Side-chain replacements in a minibinder against a bacterial Fe/B12 periplasmic-binding protein

The target was a bacterial Fe/B12 periplasmic-binding domain-containing protein, possibly just one domain of it: MSLSIYFLLPNRSYAGDGTRSTLGLSVENHFAFAVYMYGEYPPFNEYNVGNIEWVRDMEGDVFNLGGDPPDVEDLQLTPITIEELGERMRDADVIIPYGLPKPSSPPPDTCG

Its site comprised a helix bearing several charges, a hydrophobic strand and a long proline-rich loop. The starting design was a 91-residue minibinder: GNEEFERFFEYFADIFKKPTPETKAVLEAIIEMLEDLLEDAEKNGKPPKIKFVFILGDDDDDDTVFPLAALVDIEALKELLKFLKELLKKQ

Modelled complex:
Amino acid sequence: MSLSIYFLLPNRSYAGDGTRSTLGLSVENHFAFAVYMYGEYPPFNEYNVGNIEWVRDMEGDVFNLGGDPPDVEDLQLTPITIEELGERMRDADVIIPYGLPKPSSPPPDTCG
Amino acid sequence: GNEEFERFFEYFADIFKKPTPETKAVLEAIIEMLEDLLEDAEKNGKPPKIKFVFILGDDDDDDTVFPLAALVDIEALKELLKFLKELLKKQ
Repeated sequence: MSLSIYFLLPNRSYAGDGTRSTLGLSVENHFAFAVYMYGEYPPFNEYNVGNIEWVRDMEGDVFNLGGDPPDVEDLQLTPITIEELGERMRDADVIIPYGLPKPSSPPPDTCG
Repeated sequence: GNEEFERFFEYFADIFKKPTPETKAVLEAIIEMLEDLLEDAEKNGKPPKIKFVFILGDDDDDDTVFPLAALVDIEALKELLKFLKELLKKQ
């Protein structure tokens, strides 16, 4: 069963790993999307650019929200507005904010 | 249920209490999503449904949270939005 999954990448320290995780879900037959938020990019080396290309080729996408990405060979990011992202997230199955500070309290006991 | 929303409010307050660019960016996106969900739910007359998974960093912590998986009615969603917008003002 394919899910629609959005990785929100607001923290450059985790952006590369977040991109790779997005590709991993594409390989598992999910519709996986990554969103670089406000200029927090991974290094755009061959590995990360290659992962971005793969996600895009596998019917996902890699979005750029609000930042100004460098002009790097073979790098293609789809521009997105916050309003468009909201609409896409509303229709998604899973949303993963990747790279947030850890909470000071334990997570709630959930049944979801 | 109301208990699930109270746990969700507490968890959101904890996650987003530290004002950082990362938390502000994510909170803005969540608010936009919920506003669109509310608009759609009101047009269709259906209870909203959300799945929401948090992954905090890349340090092998598997604390995954699904507090919105059972969102039950439009009035609860309106109250959540009001709360999150107040949190955003504090960022």

All structures and outcomes here were predicted, and none came from an experiment. Each variant was built on the best design so far and compared with it, and replacements were carried forward only where stated.

The p.Lys17Tyr/p.Asp59Gln variant was predicted to bind about as well as the starting design. Both replacements lay in binder loops. Tyr17 gave up the lysine's hydrogen bond to target Ser104, while Gln59 only grazed target Tyr14. A new salt bridge from binder Asp58 to target Lys102 may have compensated.

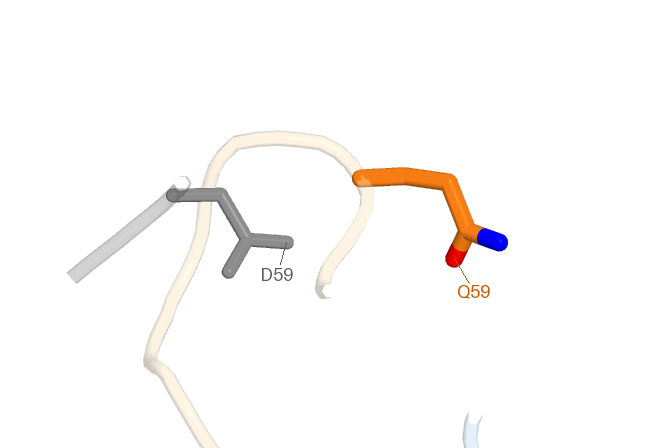
Close-up of p.Asp59Gln with the old binder laid onto the new pose, the old side chain gray and the new orange, and no target residues (otherwise blue) near enough to draw. The close-ups each come from a single predicted structure, whose polar contacts are dashed; the text follows the consensus of the predictions, so the two can differ.

The modelled interaction between the target and the p.Phe16Leu/p.Phe54Tyr variant suffered badly. Phe54, in the binder's first strand, had rested against target Pro97 and Leu100, and first-helix Phe16 had brushed that leucine. A hydroxyl might suit this nonpolar patch poorly, but no reliable pose emerged and neither replacement was tested alone.

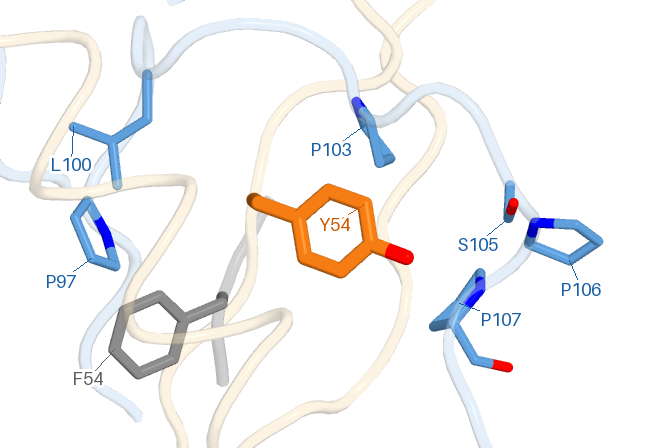
Close-up of p.Phe54Tyr with target Pro97, Leu100 and Pro103.

Applying p.Phe12Ile/p.Glu32Tyr yielded a tighter predicted binder, and both replacements were kept. Binder position 12, in the first helix, had no lasting target contact either way. On the second helix, Tyr32 preserved the glutamate's packing against target Ile82 and Glu83 while removing a negative charge beside Glu83, plausibly easing repulsion. Binder Tyr11 and Ile15 also gained contact with target Pro103.

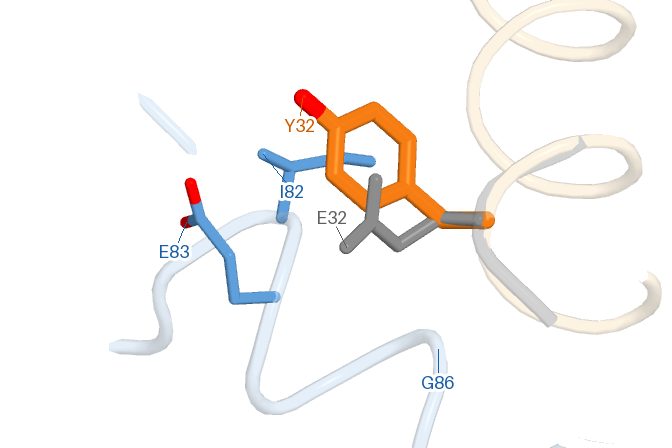
Close-up of p.Glu32Tyr with target Ile82, Glu83 and Gly86.

Against this new baseline, p.Tyr32Asn/p.Met33Val/p.Ala69Phe lowered predicted affinity. Small, polar Asn32 lost the tyrosine's packing, and neighbouring Val33 kept target Met89 but exchanged Ile95 for Arg90. Binder Asp14 also lost hydrogen bonds to the target loop. These changes apparently outweighed a new contact between binder loop residue Phe69 and target Thr110.

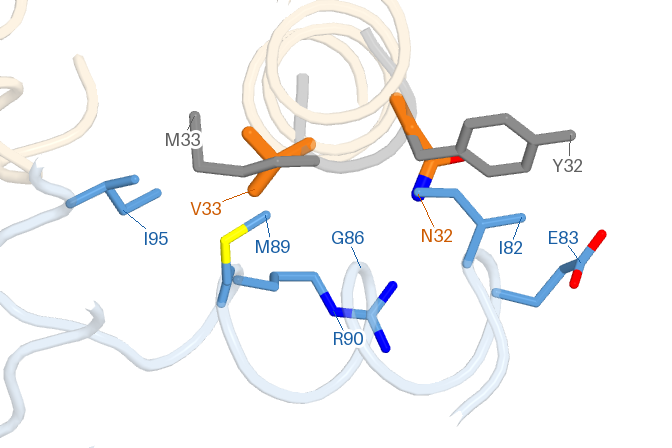
Close-up of p.Tyr32Asn/p.Met33Val with target Ile82, Glu83, Met89, Arg90 and Ile95.

The p.Lys51Tyr/p.Asp59Trp/p.Phe66Tyr variant was a weaker predicted binder than the best design so far. First-strand Lys51 had hydrogen-bonded to the target backbone at Met89, Arg90 and Ala92, around a helix end that should welcome positive charge. Tyr51 instead paired through its backbone with target Asp93 and Ile95. Trp59 traded a hydrogen bond to target Tyr98 for packing, and second-strand Tyr66 bonded to target Lys102. The lost bonds may have been worth more than the new ones.

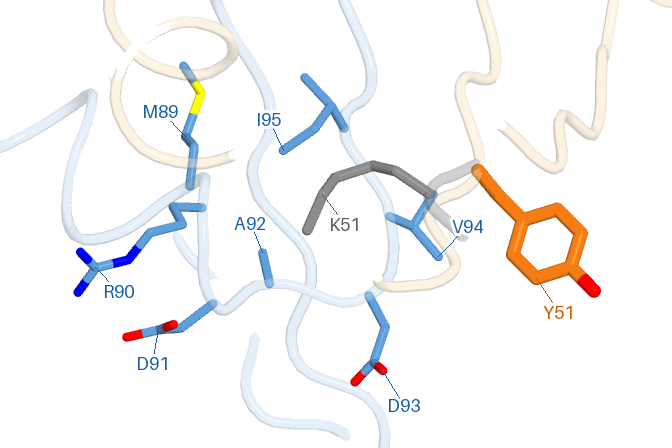
Close-up of p.Lys51Tyr with target Met89, Arg90, Ala92, Asp93 and Ile95.

The computed interaction with the p.Met33Ala/p.Val53Ile variant suffered greatly. Binder Ala33 still met target Met89 but no longer reached Ile95. In the first strand, Ile53 packed against target Val94 instead of Ile95 and Pro97, and made a backbone hydrogen bond to Ile95. The binder's second helix lost hydrogen bonds to target Tyr38 and Glu87, suggesting a wider change in seating.

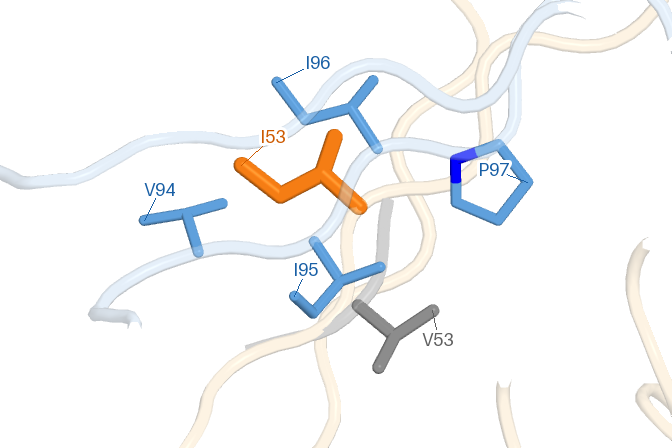
Close-up of p.Val53Ile with target Val94, Ile95, Ile96 and Pro97.

Introducing p.Ile15Asn/p.Val53Ile yielded a looser predicted binder. Ile53 shifted as before, while first-helix Asn15 scarcely reached target Pro103, where isoleucine had packed. A polar amide is probably a poor partner for that ring. Binder Asp14 also lost its hold on target Pro103 and Ser104.

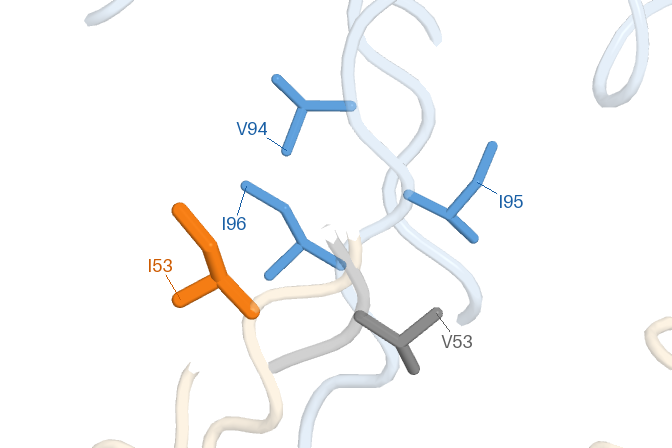
Close-up of p.Val53Ile with target Val94, Ile95 and Ile96, the old binder laid onto the new pose.

Relative to the best design so far, p.Lys17Met/p.Asp59Ile lowered computed affinity. Met17 lost a glancing contact with target Ser104. Ile59 removed a like charge near target Asp17 and met target Phe7, but sacrificed the hydrogen bond to target Tyr98. That bond may have mattered here, since the variant carrying Trp59 had also lost it.

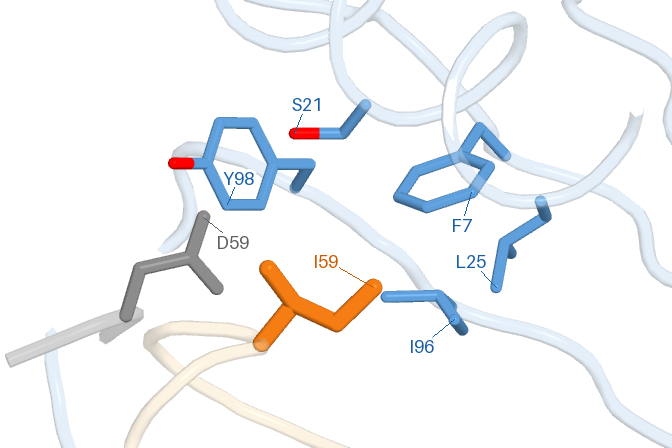
Close-up of p.Asp59Ile with target Phe7, Ile96 and Tyr98, the old binder laid onto the new pose.

The p.Met33Ala/p.Leu37Lys/p.Phe66Ile variant was a much weaker predicted binder. Ala33 again lost target Ile95, Ile66 lost a faint contact with target Pro107, and binder Asp14 shed hydrogen bonds to the target loop. Second-helix Lys37 added bonds to the backbone of target Arg90 and Ala92. These mixed changes did not readily explain so large a drop.

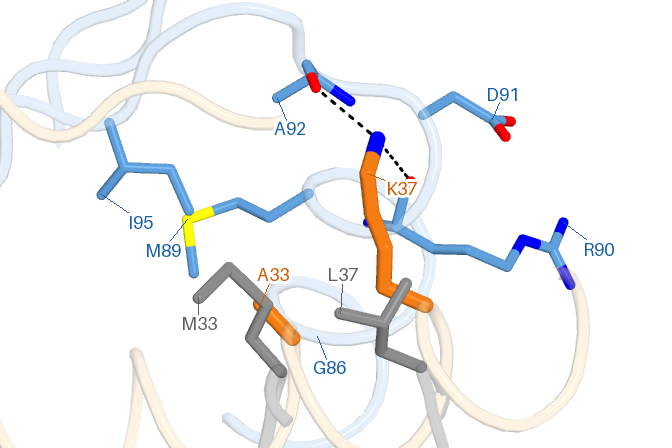
Close-up of p.Met33Ala/p.Leu37Lys with target Met89, Arg90, Ala92 and Ile95.

The predicted interaction with the p.Ala25Arg/p.Lys51Tyr/p.Leu68Lys variant suffered severely. With no trustworthy pose, any explanation was tentative. Arginine may have been too large where second-helix Ala25 had fitted against target Met37 and Tyr38, and Tyr51 removed the lysine's hydrogen-bonding amine. Second-strand Leu68 had no persistent target contact, so a charge there might have disturbed the binder's own fold.

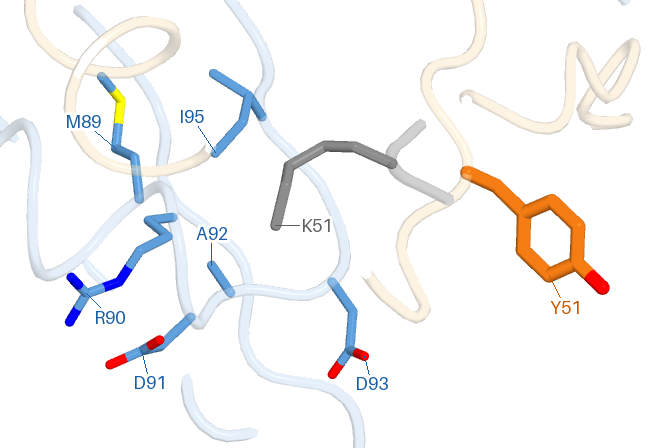
Close-up of p.Lys51Tyr with target Met89, Arg90 and Ala92, the variant laid onto the earlier design's pose.

Applying p.Met33Ala/p.Gly57Phe/p.Asp61Gly yielded a tighter predicted binder, and all three were carried forward. First-strand Gly57 had only skimmed the target. Phe57 lay against target Tyr14, Tyr98 and Gly99 and formed backbone hydrogen bonds with target Leu100 and Lys102. Aromatic packing and longer strand pairing were the likeliest explanation, though Phe57 was not tested alone. Ala33 retained only target Met89, and second-strand Gly61 grazed target Tyr14. The gain came despite binder Asp14 losing its bonds to target Ser104.

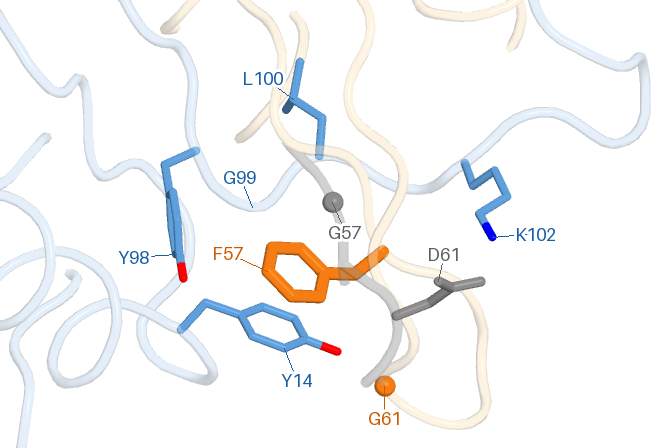
Close-up of p.Gly57Phe/p.Asp61Gly with target Tyr14, Tyr98, Gly99, Leu100 and Lys102.

With that design as the baseline, p.Asp36Ser/p.Phe52Leu raised predicted affinity, and both were kept. Second-helix Ser36 stayed against target Arg90, giving up a hydrogen bond to the backbone of target Glu87 but also removing a negative charge beside it. First-strand Leu52 packed against target Ile95 as phenylalanine had. Less repulsion, a better-fitting leucine or both could have been responsible.

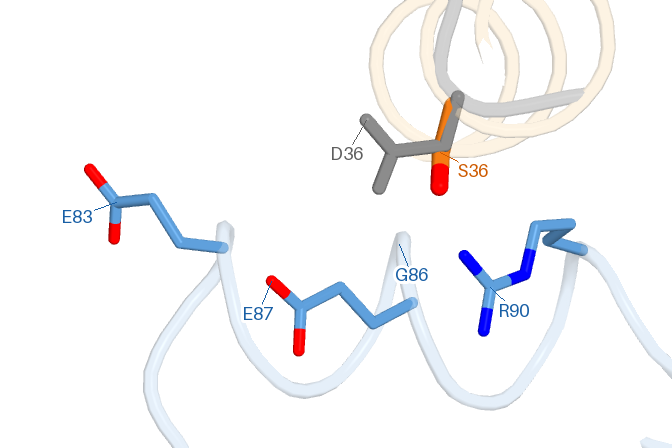
Close-up of p.Asp36Ser with target Glu83, Gly86, Glu87 and Arg90.

The p.Glu28Asp/p.Phe57Leu variant was a weaker predicted binder than the best design so far. Second-helix position 28 remained on the fringe of target Tyr38 and Ile82. Leu57 preserved the backbone bonds but lost target Tyr98, suggesting that the aromatic ring contributed something beyond strand pairing.

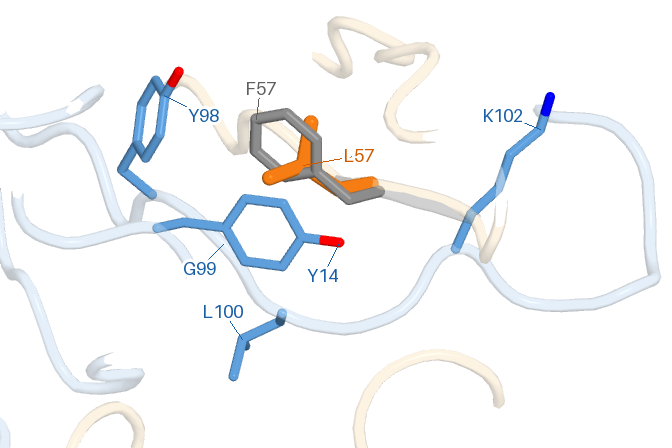
Close-up of p.Phe57Leu with target Tyr14, Tyr98, Gly99, Leu100 and Lys102.

The modelled interaction with the p.Glu4Asn/p.Ala29Val variant suffered. First-helix position 4 had no stable target contact before or after. Second-helix Val29 pressed against target Leu8, Met37 and Ile82, which alanine had only brushed, but binder Ala25 and Ser36 lost target Met37 and Arg90, respectively. The branched side chain may have wedged the helix out of place.

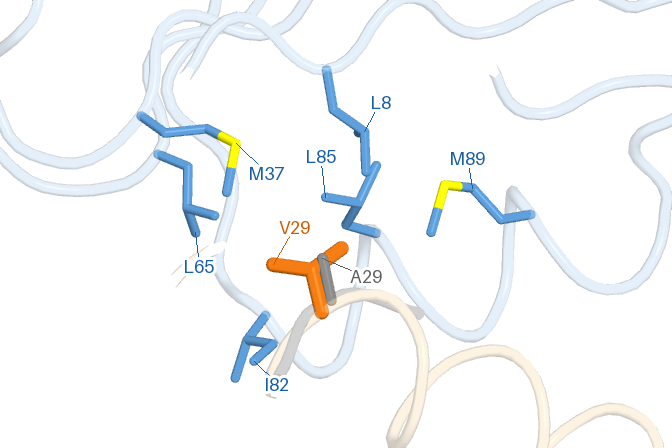
Close-up of p.Ala29Val with target Leu8, Met37, Ile82 and Met89.

Introducing p.Leu52Ala/p.Phe54Leu/p.Phe57Leu yielded a far looser predicted binder. Ala52 hardly reached target Ile95, and Leu54 made a backbone bond there but left target Pro97 and Leu100. Leu57 settled against target Leu100 and Lys102, losing its backbone bonds and both target tyrosines. Shrinking these side chains together probably stripped too much hydrophobic packing from the binder's first strand.

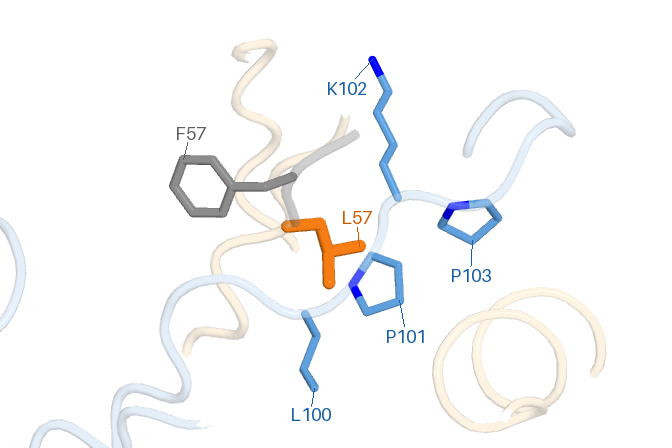
Close-up of p.Phe57Leu with target Leu100, Pro101, Lys102 and Pro103, the old binder laid onto the new pose.

Against the best design so far, p.Ile15Asn/p.Thr23Met lowered expected affinity. Second-helix Met23 gained packing against target Leu100, and this time Asn15 stayed against target Pro103. However, binder Phe8 and Tyr11 lost target Pro108 and binder Asp14 lost Pro103, suggesting that the first helix sat less well along the prolines.

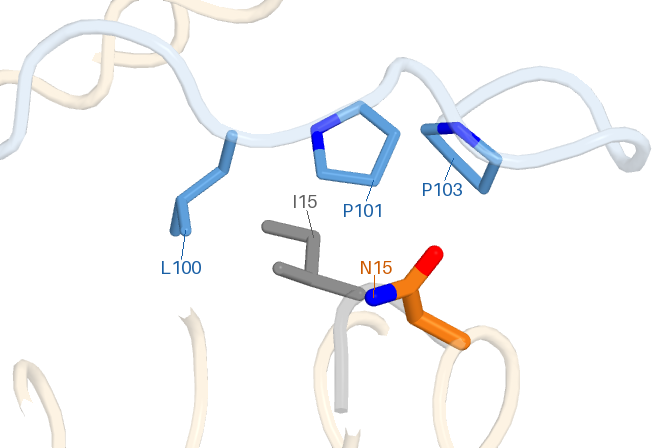
Close-up of p.Ile15Asn with target Leu100, Pro101 and Pro103.

The p.Thr23Met/p.Leu37Lys/p.Val53Ile variant was about level with the best design so far in predicted binding. Met23 reached target Leu100 and Pro101, Lys37 bonded to the backbone of target Arg90 and Ala92, and Ile53 reproduced valine's contacts. Losses along the second helix, including binder Val26 against target Leu100, may have cancelled the gains.

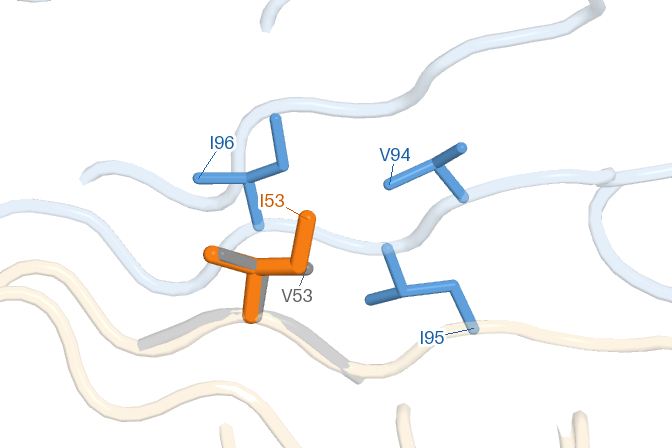
Close-up of p.Val53Ile with target Val94, Ile95 and Ile96.

The computed interaction with the p.Ala29Val/p.Leu52Phe variant suffered heavily. Val29 met target Leu8, Met37 and Met89, while binder Ala25 and Ser36 lost the same contacts as in the earlier Val29 variant. Phe52 still rested on target Ile95. The larger drop suggested a preference for leucine at binder position 52, though the contacts did not show why.

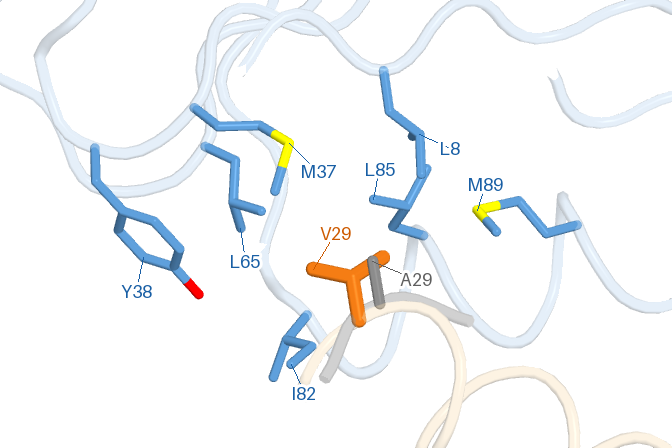
Close-up of p.Ala29Val with target Leu8, Met37, Tyr38 and Met89.

The best design overall carried p.Phe12Ile/p.Glu32Tyr/p.Met33Ala/p.Asp36Ser/p.Phe52Leu/p.Gly57Phe/p.Asp61Gly and was predicted to bind far better than the start, with a confidently modelled interface: GNEEFERFFEYIADIFKKPTPETKAVLEAIIYALESLLEDAEKNGKPPKIKLVFILFDDDGDDTVFPLAALVDIEALKELLKFLKELLKKQ

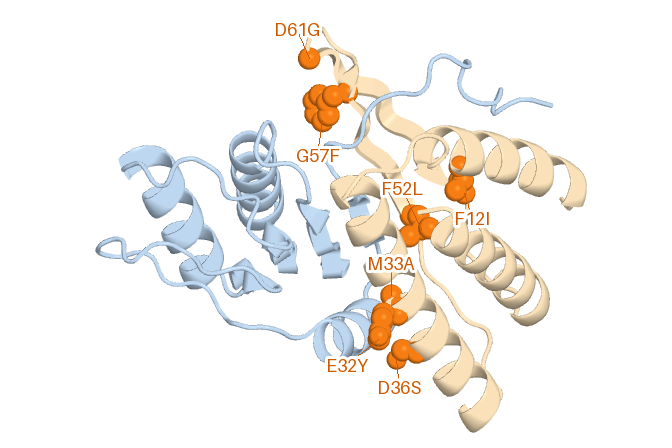
The whole final complex, with the target pale blue, the binder pale orange and side chains that differ from the start as orange spheres.

The predictions favored a binder strand, positions 51 to 57, paired with the target backbone from Asp93 to Lys102 and carrying substantial hydrophobic side chains: Leu52 against target Ile95, Phe54 against target Pro97 and Leu100, and Phe57 against target Tyr14 and Tyr98. On the binder's second helix, they favored small residues at 25 and 29 and uncharged ones at 32 and 36, opposite target Glu83 and Glu87. On its first helix, aromatic Tyr11 and nonpolar Ile15 covered the target's prolines.

They disfavored variants that trimmed the strand's hydrophobic side chains together or carried binder Val29, Asn15, Tyr51 or Leu57, although every replacement was tried alongside others. Context mattered: binder Ala33 appeared in two large predicted losses and also in the best design. Added contacts tended not to pay off when the rest of a binder helix lost its packing.